# A minibinder against bacterial FMN reductase

The starting design is a 93-residue minibinder that lays two helices across a patch of helix and loop on a bacterial FMN reductase. All structures and binding outcomes here are computed, not measured.

Target sequence: MSIVGISGSLSNPSRTTALVDLIVGRVADGAYAKREVVTVGDIAPSLGLALNPKQLPAEIGAAYGKLVSADVIVVGTPVYKGSYTGLLKHFFDLLDPKALHGKIAVLAATGGSDHHSLVLEHHIRPLLSFFGAHTVPTTVYVKDTDFAKEEGGGYRLNNPDINARIDIIVEQALWLLRRDAVQSKAA

Starting design: SRAEEIAEARAFLNAMEEDLRDLREFARGGPDENLPAILTLAREKRDFLRRYIAEMRREAGDAPSPEFRRLMRELERALREAEELIAELEARR

Backbone model:
Amino acid sequence: MSIVGISGSLSNPSRTTALVDLIVGRVADGAYAKREVVTVGDIAPSLGLALNPKQLPAEIGAAYGKLVSADVIVVGTPVYKGSYTGLLKHFFDLLDPKALHGKIAVLAATGGSDHHSLVLEHHIRPLLSFFGAHTVPTTVYVKDTDFAKEEGGGYRLNNPDINARIDIIVEQALWLLRRDAVQSKAA
Amino acid sequence: SRAEEIAEARAFLNAMEEDLRDLREFARGGPDENLPAILTLAREKRDFLRRYIAEMRREAGDAPSPEFRRLMRELERALREAEELIAELEARR
Repeated sequence: MSIVGISGSLSNPSRTTALVDLIVGRVADGAYAKREVVTVGDIAPSLGLALNPKQLPAEIGAAYGKLVSADVIVVGTPVYKGSYTGLLKHFFDLLDPKALHGKIAVLAATGGSDHHSLVLEHHIRPLLSFFGAHTVPTTVYVKDTDFAKEEGGGYRLNNPDINARIDIIVEQALWLLRRDAVQSKAA
Repeated sequence: SRAEEIAEARAFLNAMEEDLRDLREFARGGPDENLPAILTLAREKRDFLRRYIAEMRREAGDAPSPEFRRLMRELERALREAEELIAELEARR
């Protein structure tokens, strides 16, 4: 069993990647599962050269293999100009339309303004639903000011209400995962 | 294009209807101490639907197509489903 995050961030360190890593970690701990995070910024050179879904660079194929093997995926993106990043869109544009069928998907975003919170419901959720993923109903949008910068670099979430909302997300993801396991045994 | 806009709105609608079904299941199958959080989420979904419908109406112009009118009826049905879920949760104290 594996929990795989994908972060749409181009930055290092990244608030978005820290958020994805946090959620992946909590879901993986609750499910006793392996965890991994793929950041589009880390694969950007290979992804920028990928034009044909039938001829993918090996690094991109490996990233897709991790998503295809996951039981839960966590998708997080910074919000730029009211939408998710163009490189994250390109990543999904090359993905097999059936690749995420039946997987549980958690959706998260970061940004500078509450006015961008609709990106999750209007853009990201329908995208993942197109791929056949079962999206967790609770999403989280975290403002950049809800993070504290750590002394060694990186970011830590510094908002108890957001942490409580993440706990609800994790509980819903685990509930869906357990429901799917029971349904498979009853078959 | 207009066809792409309708397809995107339908994907949004389908995802929203799945969310509302999931929230109803979570409320039925989960511990009672989670009901206030589920109610808050249901109200957030209702508010997202209301905002989305208002935006779609502003963009419709004076003579919307039959396809657009059908989509609006379906979106309004989803809003009623969200409102019914909220009422159900409020009654369960």

Binder helix 1 runs from the target's His122 and Pro126, past the loop carrying His134 and Pro137, to Trp175 and Arg179. Helix 2 returns alongside it, from the target's Glu171 past Ile168 and Arg165 to Leu118. Each mutant is built on, and compared with, the best design so far, called the working design.

## The two ends of helix 2

The predicted outcome for F48A, relative to the starting design, is a large gain. The binder's Phe48 rests against the target's Leu118 and Glu121. Ala48 gives up Leu118, keeps Glu121 and makes a backbone hydrogen bond to the target's His122. Elsewhere, binder Phe12 reaches target Pro126, and binder Asp22 forms a salt bridge with target Arg179. Removing the bulky ring probably lets both helices settle better. F48A is carried forward.

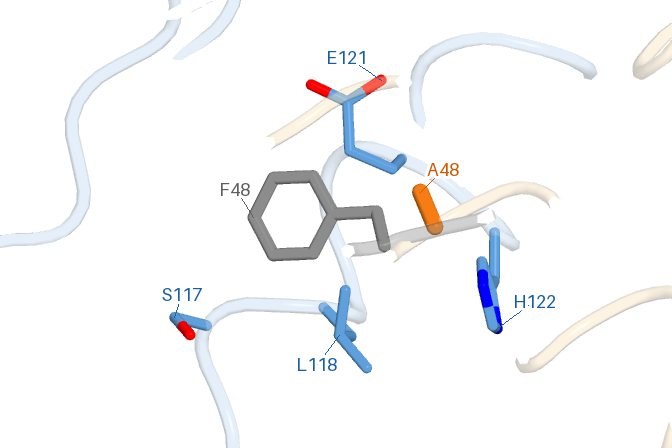
F48A beside target Ser117, Leu118, Glu121 and His122, with the old side chain in gray, the new one in orange and target residues in blue. These views use one predicted model apiece and draw its polar contacts as dashes; the discussion ignores those that don't recur across predictions.

For this binder, N34K is predicted to help binding. Asn34, at the other end of helix 2, only grazes the target's Glu171 in the working design. The longer, positive lysine lies against that glutamate and forms a salt bridge, a plausible source of the gain. Binder Asp22 also comes into contact with target Trp175. The change is kept.

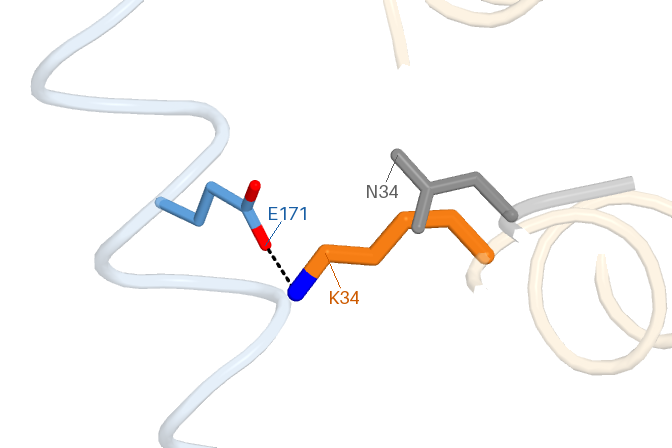
N34K beside target Glu171.

## Around the target's Glu121, His122 and Arg125

With D19T+A27G+K45A+R93Q, the binder is expected to hold the target far more loosely. In the working design, binder Asp19 pairs with target Arg125, while binder Lys45 pairs with target Glu121 and hydrogen-bonds to the backbone of Pro137. The binder's Ala27 and Arg93 have no lasting contact with the target. The mutant cannot be placed reliably, so its contacts are unknown. Losing the lysine's reach is one possible cause, but the four changes cannot be separated. None is kept.

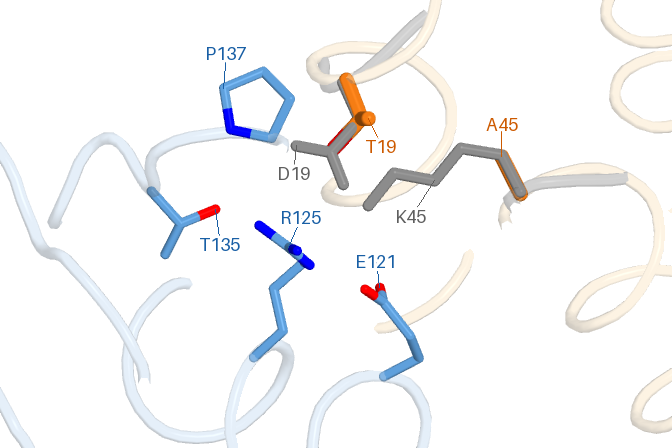
D19T and K45A, laid onto the earlier design's pose, with target Glu121, Arg125, Thr135 and Pro137.

R51L on the binder: predicted binding is up against the working design. Arg51, on helix 2, touches the target's Leu118 and His122, whereas Leu51 touches only Leu118. A nonpolar side chain presumably suits that hydrophobic neighbour better than a flexible, charged one. R51L joins the working design.

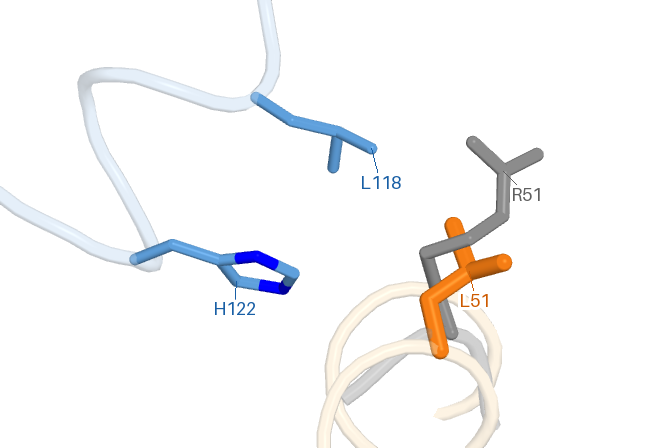
R51L beside target Leu118 and His122.

The M16H mutant is set against the working design, and its computed binding is about the same. Met16, on helix 1, just brushes the target's Glu121, while His16 sits against it and adds a hydrogen bond. That bond may only repay the cost of taking polar groups out of water. Met16 stays.

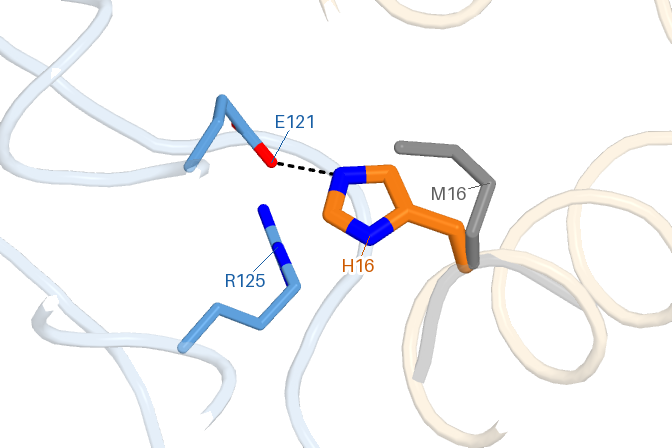
M16H beside target Glu121 and Arg125.

## Along the target helix from Arg165 to Arg179

The modelled outcome for E44K, compared with the working design, is a large loss. Glu44, on binder helix 2, forms a salt bridge with the target's Arg165. No dependable bound arrangement emerges for the mutant, but reversing the charge would be expected to turn that attraction into repulsion. Glu44 is retained.

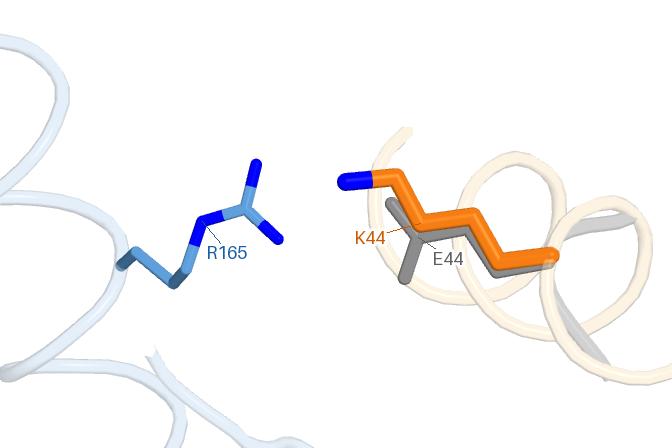
E44K beside target Arg165.

For this binder, E25P severely hinders predicted binding. The binder's Glu25 lies on the target's Trp175 and pairs with Arg179. With proline there, the binder's position on the target is uncertain. Proline removes the charge and lacks the backbone NH that a helix uses for hydrogen bonding, so either a lost salt bridge or a distorted helix 1 could be responsible. The change is dropped.

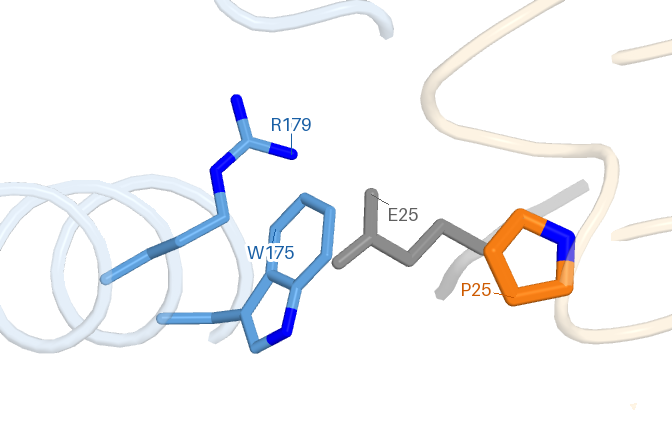
E25P, laid onto the earlier design's pose, with target Trp175 and Arg179.

With L23R+E25A+A37F+L41N, the binder is predicted to attach much more loosely. Beforehand, binder Leu23 contacts target Pro137, binder Leu41 contacts target Thr138, and binder Ala37 skims target Ile168. The mutant has no trustworthy placement. It swaps two leucines for polar residues, adds a bulky ring and removes the glutamate that pairs with target Arg179. Any of these could contribute, and all are discarded.

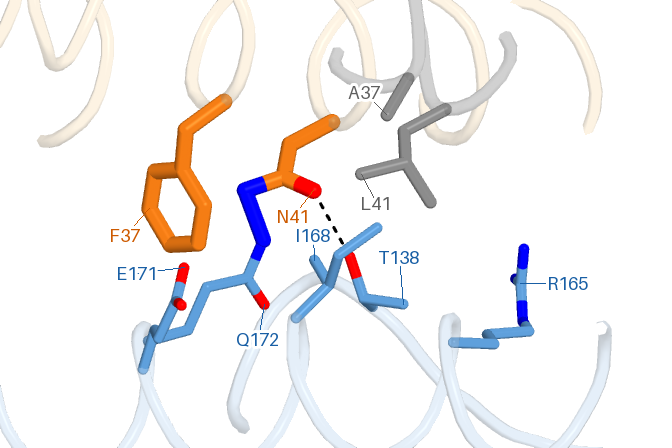
L41N and A37F among target Thr138, Arg165, Ile168, Glu171 and Gln172.

## The target's central loop and its flanking helices

A15Y+L41M on the binder: computed binding is sharply down. Binder Ala15 sits against the target's Arg125, and Tyr15 extends to Pro126 and Ser129 and hydrogen-bonds to the Glu121 backbone. Binder Met41 keeps the leucine's contact with target Thr138 and adds Arg165.

Other contacts give way, however. Binder Glu18 loses its hydrogen bond to the target's Thr135 backbone, and the binder's Asp19 and Lys45 no longer pack against target Arg125 and Pro137, respectively. The tyrosine may wedge the surfaces apart, although the methionine cannot be ruled out. Neither change is kept.

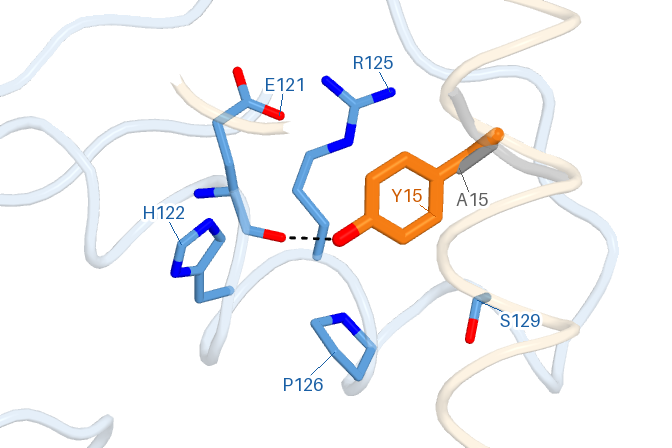
A15Y among target Glu121, His122, Arg125, Pro126 and Ser129.

Set against the working design, D19T+L23H comes out superior in predicted binding. Binder Asp19 pairs with target Arg125 but also sits near the like-charged Glu121. Thr19 sheds both interactions and still fits against Arg125 and Pro137. At binder position 23, histidine trades the leucine's contact with target Pro137 for a hydrogen bond to Gln172. Binder Leu41 also reaches target Ile168, while binder Glu18 loses its hydrogen bonds to target His134 and Thr135.

Relieved repulsion, the new hydrogen bond or both may explain the gain, and both changes go forward. Threonine is tolerated here, which suggests that D19T is not the main problem in the earlier mutant containing K45A.

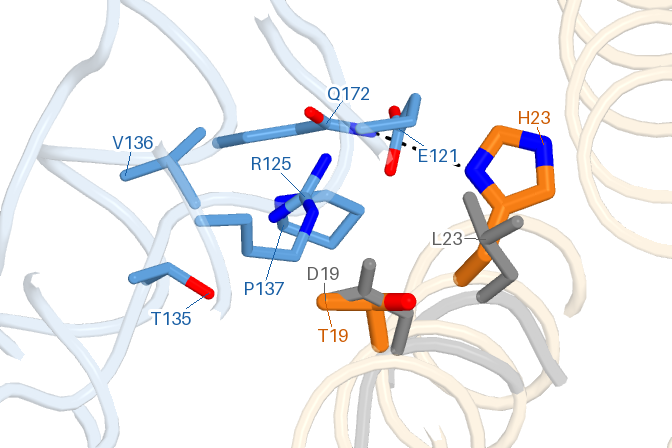
D19T and L23H with target Glu121, Arg125, Thr135, Val136, Pro137 and Gln172.

For K34H, the predicted outcome relative to the working design is a loss. The binder's His34 touches target Ile168 and hydrogen-bonds to Glu171, but the lysine's salt bridge is gone. The binder's Asp22, His23 and Leu41 also lose contacts with target Pro137, Gln172 and Ile168, respectively. Since asparagine and the mostly neutral histidine both trail lysine, positive charge seems to matter here. Lys34 stays.

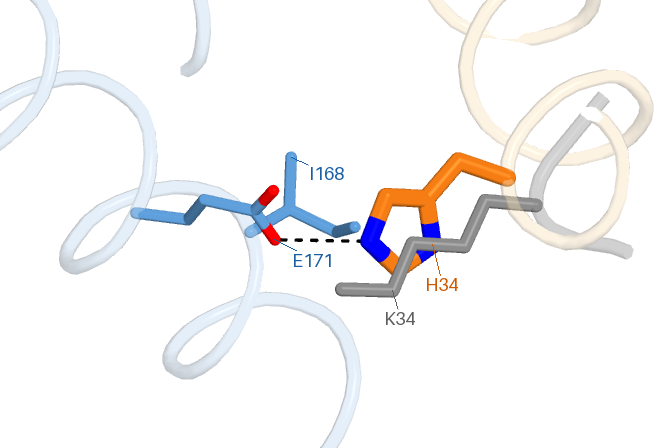
K34H beside target Ile168 and Glu171.

In this binder, K45N greatly hinders modelled binding. Lys45 reaches from helix 2 to the target's Glu121 and Pro137, hydrogen-bonding to the latter's backbone despite the like-charged Arg125 nearby. The mutant finds no convincing position on the target. Asparagine is neutral and probably too short to span that gap, consistent with the result for the mutant containing K45A. Lys45 is retained.

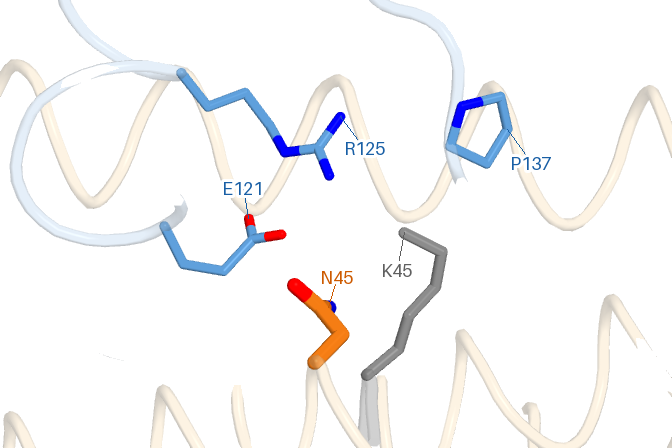
K45N beside target Glu121, Arg125 and Pro137.

## The outer reaches of the interface

With F26I, the binder is expected to grip the target far more loosely. Phe26, on helix 1, spreads across the target's Glu171, Gln172 and Trp175, and Ile26 keeps only the latter two. Binder His23 loses its hydrogen bond to target Gln172, binder Leu41 leaves target Ile168, and binder Lys45 shifts its packing from target Pro137 to Glu121. A smaller, branched side chain apparently cannot seat this end as the flat ring does. Phe26 stays.

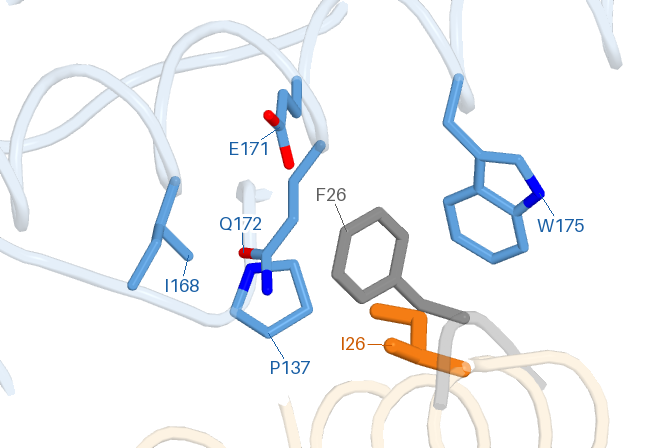
F26I among target Pro137, Ile168, Glu171, Gln172 and Trp175.

A11I+E18R+A37L+M56K on the binder: predicted binding is up. Where binder Ala11 meets only target Pro126, Ile11 also covers Ser129 and Phe130. Binder Leu37 turns the alanine's glancing contact with target Ile168 into packing against Ala164 and Ile168. Binder Arg18 rests on target His134 as the glutamate does, and position 56 has no stable contact either way.

The binder's Thr19 gains a hydrogen bond to target Arg125, and its Lys34 and Leu41 reach target Ile168 and Arg165, respectively. Binder Lys45 loses both its salt bridge to target Glu121 and its closeness to Arg125, so its hold on Pro137 may be the more important role. Wider hydrophobic coverage is a plausible reason for the gain, though no change is tested alone. All four are kept.

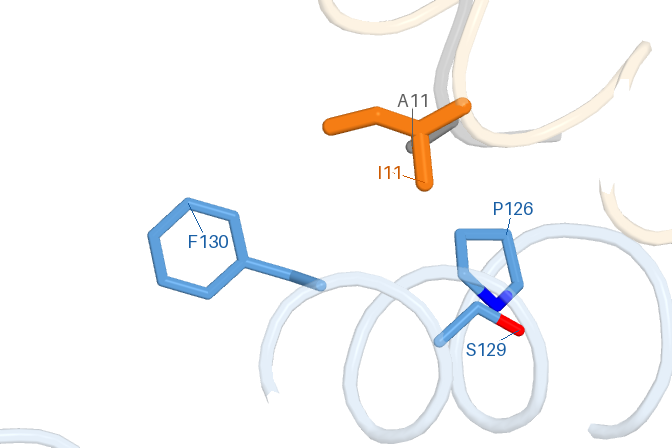
A11I beside target Pro126, Ser129 and Phe130.

The F26Y+K34H mutant is set against the working design, and its computed binding is far inferior. Binder Phe26 lies on target Glu171, Gln172 and Trp175, while binder Lys34 touches Ile168 and pairs with Glu171. The mutant's placement is too uncertain to give new contacts. K34H is already unfavorable alone in an earlier design, and the tyrosine hydroxyl may add crowding or a buried polar group, but its share is unknown. Neither change is adopted.

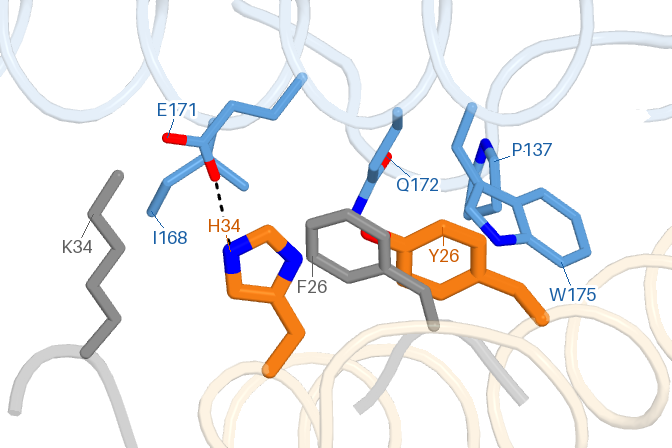
F26Y and K34H among target Pro137, Ile168, Glu171, Gln172 and Trp175.

## The whole interface

The best design overall carries A11I+E18R+D19T+L23H+N34K+A37L+F48A+R51L+M56K. It is predicted to bind far better than the starting design, and its interface is modelled with confidence.

Final design: SRAEEIAEARIFLNAMERTLRDHREFARGGPDEKLPLILTLAREKRDALRLYIAEKRREAGDAPSPEFRRLMRELERALREAEELIAELEARR

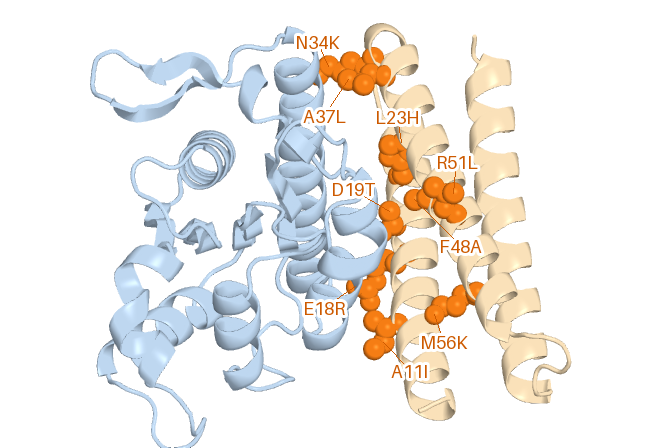
The final complex, with the target in pale blue, the binder in pale orange and side chains that differ from the start as orange spheres.

The predictions favor a binder that answers the target's charges, with Lys34 facing target Glu171, Glu44 facing target Arg165, and Asp22 and Glu25 facing target Arg179. They also favor a long lysine at binder position 45 to reach the target's Pro137 backbone, and phenylalanine at 26 against Trp175. Near the target's Leu118 and His122, they prefer a small residue at 48 and a nonpolar one at 51.

With support only from combined changes, they favor medium-sized aliphatic side chains at binder positions 11 and 37, threonine at 19 and histidine at 23. Keeping Ala15 and Leu41 rests on similarly mixed evidence.

They disfavor a bulky ring at binder position 48, a positive charge at 44, proline at 25, isoleucine at 26, and shorter, neutral replacements for the lysines at 34 and 45.